# Designing a minibinder for a Clostridium thioredoxin family protein

The target is a thioredoxin family protein from Clostridium.

Target sequence: MMMKITASKEVENLINNEPISIVYFTGTTCMACDVIKEKVSEIIKGYPKVKMGIINGEEEVKLAADYSVFSLPLLILYVDGKESFRASRNFSVLEFTEILDRYYTMMEL

Starting binder sequence: DFFEDIVEAFFELPDELAFEAASEFDKLFDEAMLELAAEGNTDRDDIIEEAVELLAEKYGDRFSEIIAELKEILRERRRRRRQ

Computed backbone of the complex, before any changes:
Amino acid sequence: MMMKITASKEVENLINNEPISIVYFTGTTCMACDVIKEKVSEIIKGYPKVKMGIINGEEEVKLAADYSVFSLPLLILYVDGKESFRASRNFSVLEFTEILDRYYTMMEL
Amino acid sequence: DFFEDIVEAFFELPDELAFEAASEFDKLFDEAMLELAAEGNTDRDDIIEEAVELLAEKYGDRFSEIIAELKEILRERRRRRRQ
């Protein structure tokens, strides 16, 4: 499930209330950002307990800074309330999927 | 919508090709934006069309499959606007 986030409290709720969550900082007219977002969206369909929050990092500059996001896009994976992985536009779909699958299995979700 | 159709075309490519082609498209979008702004045109969809034309011009051999699909999307958009 994907949801648009514009407030720090929404990010905190996602991270702390879900066993595994993704916080994705994206840009405004950015083809690479949208392609990555859609590929991640397809991957997580195989992991129903995973939730994803989408933040426009150009509009929510303070929020991006609070999470040490220096460039867009940036994907951050949280497991049990803790950051476990982050990747820029150079991320590997295979690597991400293997990491996600490992945590998903380990948490018996 | 026109932008969503363009995104879907890139999404359908194998992962690494999709990311590479999308990255080059983003650079050409910026170039197209500057070109059209000099003509007084800031329309996003016109900028996207110009970026597709630039992609075809500069990367016709490398990205030929995606370029063909993007051109079909452009043709469909132009057809709808004439109706």

All structures here are models, so every effect on binding is a prediction rather than a measurement.

## Around the target's M31

What happens with F25L, in the binder's second helix? The predicted effect is negative, and the starting design remains the running best. L25 rests against the target's M31, as F25 did, but the binder's V7 and F10 lose touch with M31, and its L13 loses a backbone hydrogen bond to the target's K39. New contacts, from V7 to the target's V35 and from the binder's F29 to M31, apparently do not compensate. The larger ring may help seat the neighboring side chains.

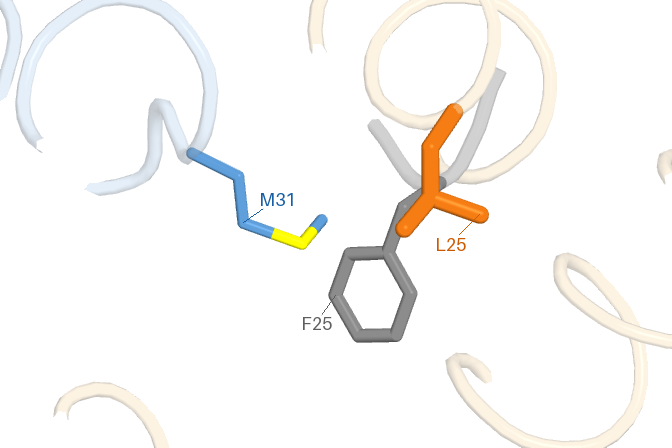
F25L is shown beside the target's M31, with the old side chain in gray, the new one in orange and target residues in blue. Each close-up shows one of several predicted models, with close polar atoms joined by dashes; the text counts only contacts that most of the models share.

How does V7Y/D26F, with a substitution in each of the first two helices, compare? It is far inferior by the score, and the binder has no reliable placement on the target. V7 lay against the target's M31 and D34, while D26 touched C30 and M31 and hydrogen-bonded to the backbone of M31 and A32. Aspartate suits the exposed backbone NH groups at the start of a helix, and phenylalanine cannot replace those bonds. Tyrosine may also crowd position 7, so either substitution could be responsible.

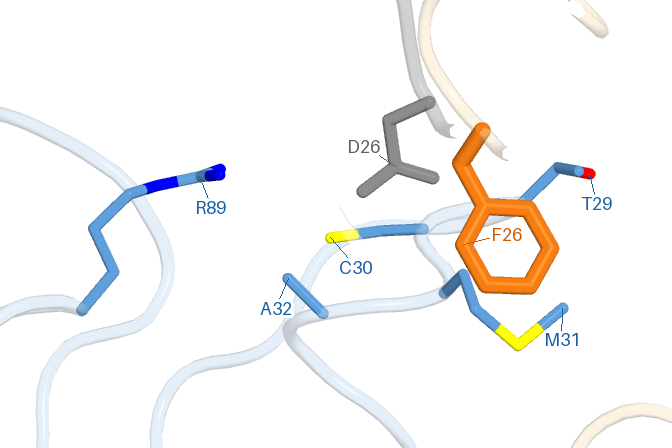
D26F, overlaid on the earlier design's pose, is shown with the target's T29, C30, M31, A32 and R89.

## Along the target's V35 and K39

What does F11E/A18D do? It brings a large predicted loss and leaves the pose uncertain. The binder's F11, in the first helix, lay along the target's E38, K39 and E42, with a backbone hydrogen bond to K39. A18, in the second helix, only grazed V35 and K39. Glutamate could be repelled by the target's own glutamates, and aspartate is a poor partner for a valine, but the two effects cannot be separated.

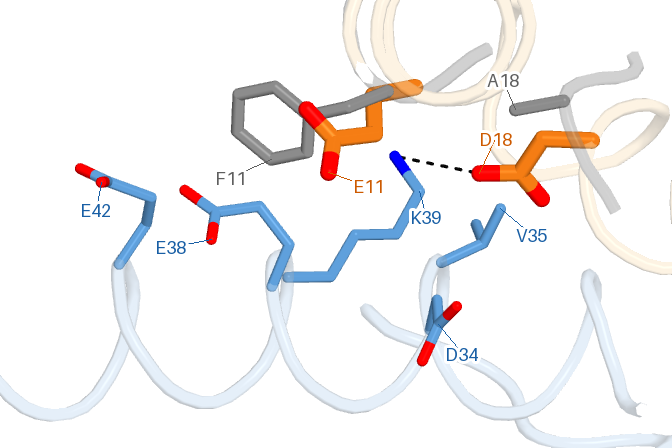
F11E/A18D is shown near the target's D34, V35, E38, K39 and E42.

What follows from F10Y, in the first helix? This substitution is predicted to diminish binding sharply, and no dependable complex emerges. The binder's F10 sat against the target's nonpolar M31 and V35. Tyrosine adds only a hydroxyl, which may find neither room nor a hydrogen-bonding partner there.

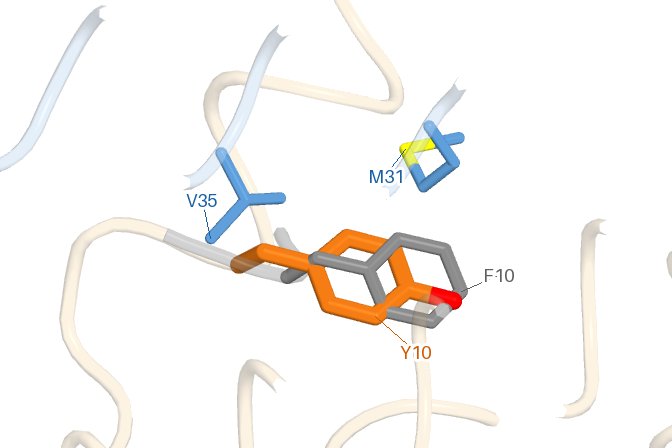
F10Y is shown with the target's M31 and V35.

How does D15E, near the start of the second helix, fare? The predicted effect is strongly negative, with the binder's position left unresolved. D15 formed a salt bridge with the target's K39 and also touched V93. Glutamate keeps the charge but carries it one carbon farther out, which suggests that this spot depends on reach as well as charge.

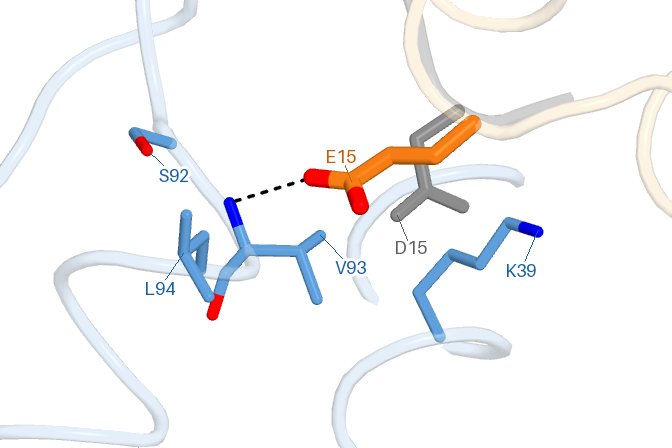
D15E is shown with the target's K39, S92, V93 and L94.

What about F10Q, back in the first helix? It is predicted to be very harmful, and the model cannot place the binder with confidence. Glutamine puts a flexible, polar side chain where the ring covered the target's M31 and V35. Taken with F10Y, this suggests that position 10 needs a wholly nonpolar group.

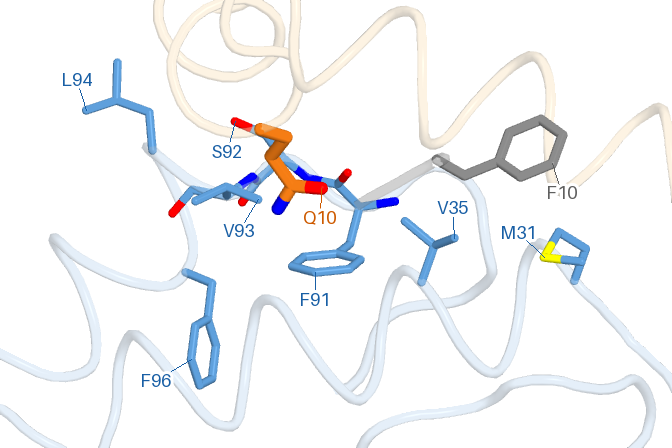
F10Q, overlaid on the earlier design's pose, is shown with target residues including M31, V35, F91 and V93.

What is the effect of F19Y, in the second helix? The result is a large predicted loss, without a trustworthy pose. The binder's F19 lay among the target's V35, I36, K39, F91 and V93. That patch is mostly hydrophobic, so burying a hydroxyl in it is probably costly.

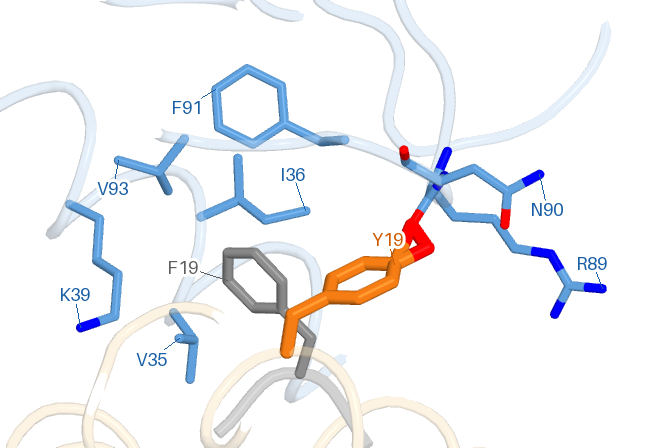
F19Y is shown with target residues including V35, I36, K39, F91 and V93.

How does F19H do at the same position? This variant is far inferior to the running best by the score, and its placement is also unreliable. Histidine is smaller than phenylalanine, so extra bulk is an unlikely cause. More plausibly, its polar ring nitrogens are ill suited to the hydrophobic patch that F19 covered.

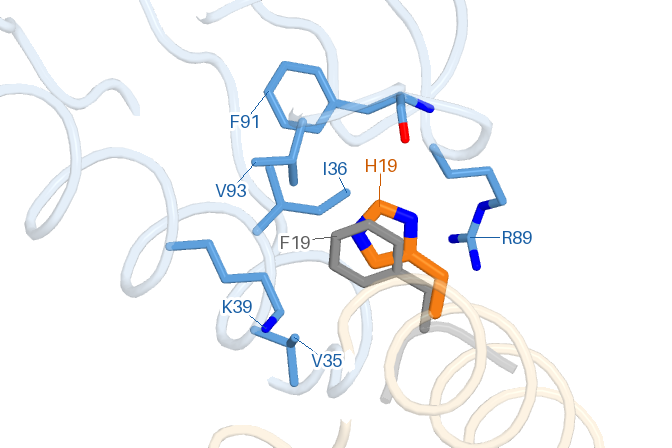
F19H is shown with the target's V35, I36, K39, R89, F91 and V93.

What comes of A18R/F25Y, both in the second helix? The pair is predicted to diminish binding greatly, and no convincing arrangement is found. Arginine brings bulk and positive charge to where A18 skimmed the target's V35 and K39, while tyrosine adds a hydroxyl to the ring that rested on M31. Either could be at fault.

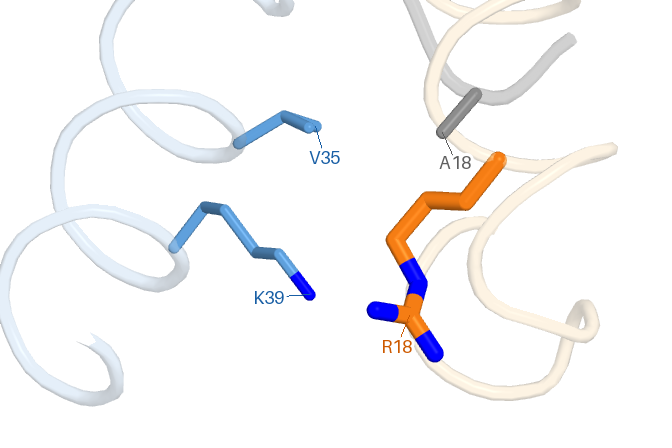
A18R is shown with the target's V35 and K39.

Where does F19I leave the design? It gives a predicted gain and becomes the running best. Of the broad patch that F19 covered, I19 keeps only the target's I36. Elsewhere, however, the binder's A22 now meets the target's V35, and its D26 forms a salt bridge with R89. A compact side chain may let the second helix settle more favorably. Unlike tyrosine and histidine, isoleucine also keeps the position entirely nonpolar.

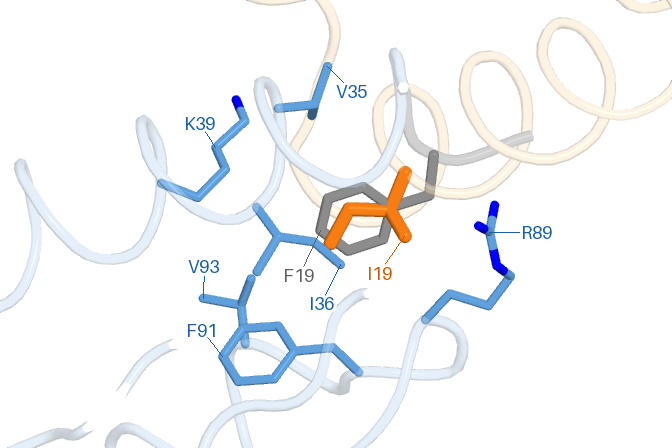
F19I is shown with the target's V35, I36, K39, R89, F91 and V93.

## The binder's first helix and its neighbors

What does I6P do to the design carrying F19I? It is predicted to be harmless but no improvement, so I6 stays. Isoleucine lay against the target's M31, which proline scarcely reaches. The binder's F2 and F3 gain contacts with the target's T29 and C30, respectively, while its D1 comes close to the like-charged D34. These shifts may cancel out, and a proline this near the start of a helix may disturb it relatively little.

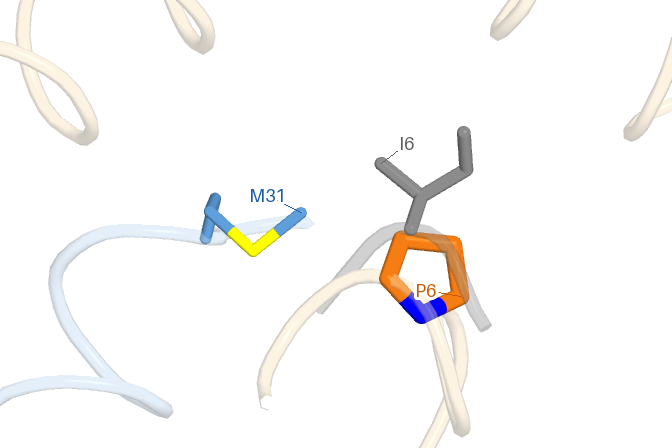
I6P is shown with the target's M31.

How does I6E/A18L compare? It is inferior by the score and is dropped. E6 gives up the contact with the target's M31 and finds no lasting partner, whereas L18 rests more fully on V35 than alanine did. The binder's L70 gains a contact with M31, but its V7 loses one, and its F11 and L13 lose their backbone hydrogen bonds to the target's K39. Since proline was tolerated at position 6, the lost isoleucine contact alone seems an insufficient explanation. The new charge, the bulk at position 18, or both may shift the first helix.

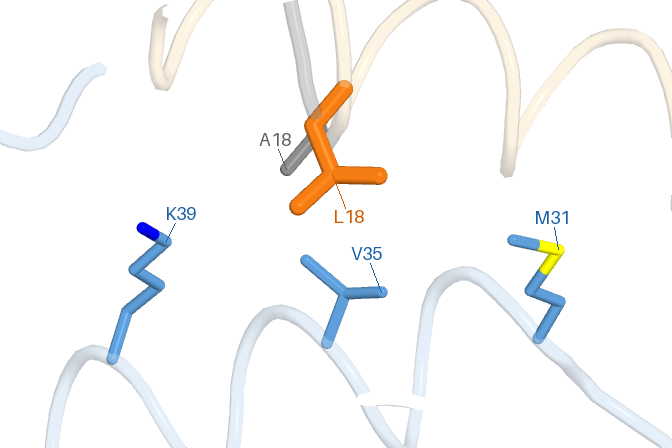
A18L is shown with the target's M31, V35 and K39.

What happens with F11L? This substitution is predicted to boost binding, and it joins F19I in the running best. Just before the change, the binder's F11 touched the target's E38 and made a backbone hydrogen bond to K39. L11 lacks that bond but nestles against V35, E38 and K39. Leucine seems to fit better between the valine and the carbon stems of the two charged side chains.

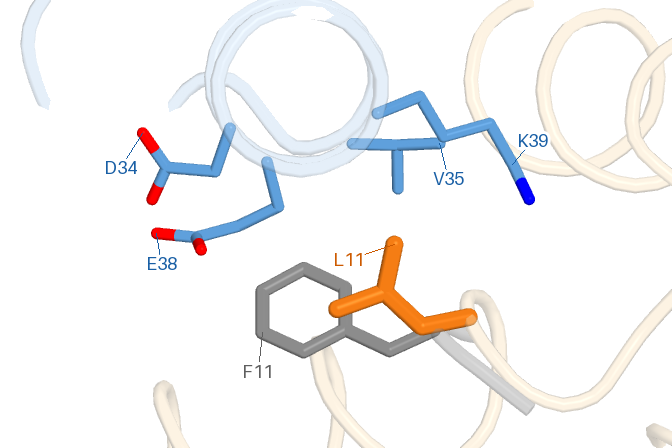
F11L is shown with the target's D34, V35, E38 and K39.

And F3W, near the binder's N-terminus? The predicted effect is positive, so it is carried forward. F3 lay on the target's T29 and M31, and W3 keeps those contacts, extends to C30 and hydrogen-bonds to D34. The binder's F10 also picks up the target's V35, though its R44 leaves T29. Tryptophan probably suits this spot because it combines a broad ring with an NH that can donate to a carboxylate.

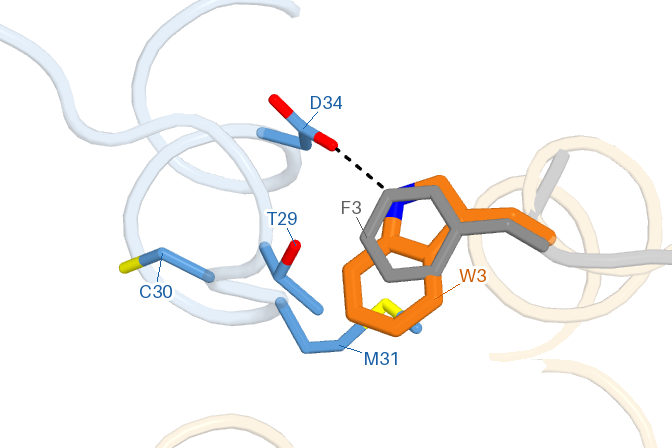
F3W is shown with the target's T29, C30, M31 and D34.

## Around the target's A32

What does V7L/S23F change? The pair is predicted to be helpful, and both substitutions enter the running best. The binder's L7 keeps valine's contacts with the target's M31 and D34 and adds V35. In the second helix, S23 hardly reached the target's A32, whereas F23 lies against A32, I36, P73 and R89. The binder's I19 also gains the target's F91, and its E24 forms a salt bridge with R89. Both substitutions plausibly fill space with nonpolar surface, but neither is tested alone, so the credit belongs to the pair.

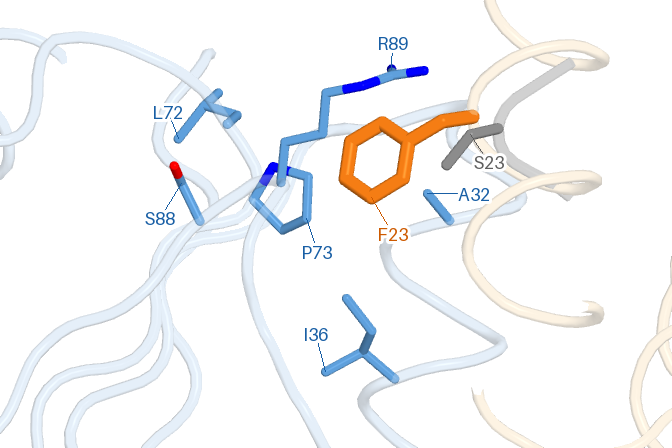
S23F is shown with the target's A32, I36, L72, P73, S88 and R89.

What is the result of L13D/A22M? It produces a large predicted loss, with no well-defined pose, and is not kept. The binder's L13, in the loop between the first two helices, only brushed the target's K39, while A22 sat against M31, A32 and V35. Methionine may be too big for that snug spot, and aspartate may unsettle the loop. This variant cannot tell the two apart.

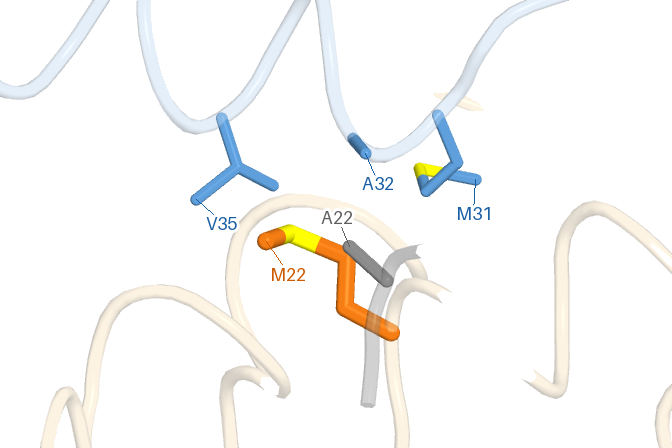
A22M is shown with the target's M31, A32 and V35.

## The whole interface

The best design overall carries F3W/V7L/F11L/F19I/S23F. It is far superior to the starting design by the score, and its interface is modeled with confidence.

Final binder sequence: DFWEDILEAFLELPDELAIEAAFEFDKLFDEAMLELAAEGNTDRDDIIEEAVELLAEKYGDRFSEIIAELKEILRERRRRRRQ

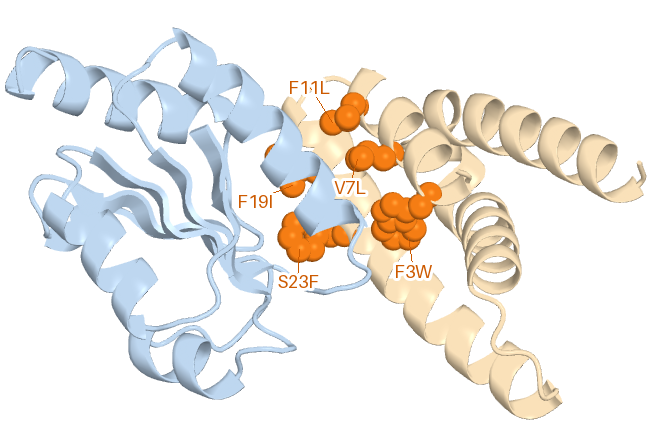
The final complex is shown with the target in pale blue, the binder in pale orange and the side chains that differ from the start as orange spheres.

The predictions favor nonpolar cover for the target's M31 and V35, supplied by the binder's L7, F10, L11 and A22, with F25 and the less critical I6 also on M31. They favor a compact hydrophobic residue at binder position 19, against the target's I36 and F91. An aromatic ring at position 23, reaching toward P73 and R89, is supported in combination with L7.

Polar groups are favored where they have a partner. The binder's W3 hydrogen-bonds to the target's D34, its short D15 pairs with K39, its E24 pairs with R89, and its D26 bonds to the backbone of M31 and A32.

The predictions argue against polar groups at binder positions 10 and 19, a longer acid at 15, and leucine in place of F25. With less certainty, because these substitutions come only in pairs, they also discourage acids at 6, 11 and 13, tyrosine at 7 or 25, anything larger than alanine at 18 or 22, and the loss of D26.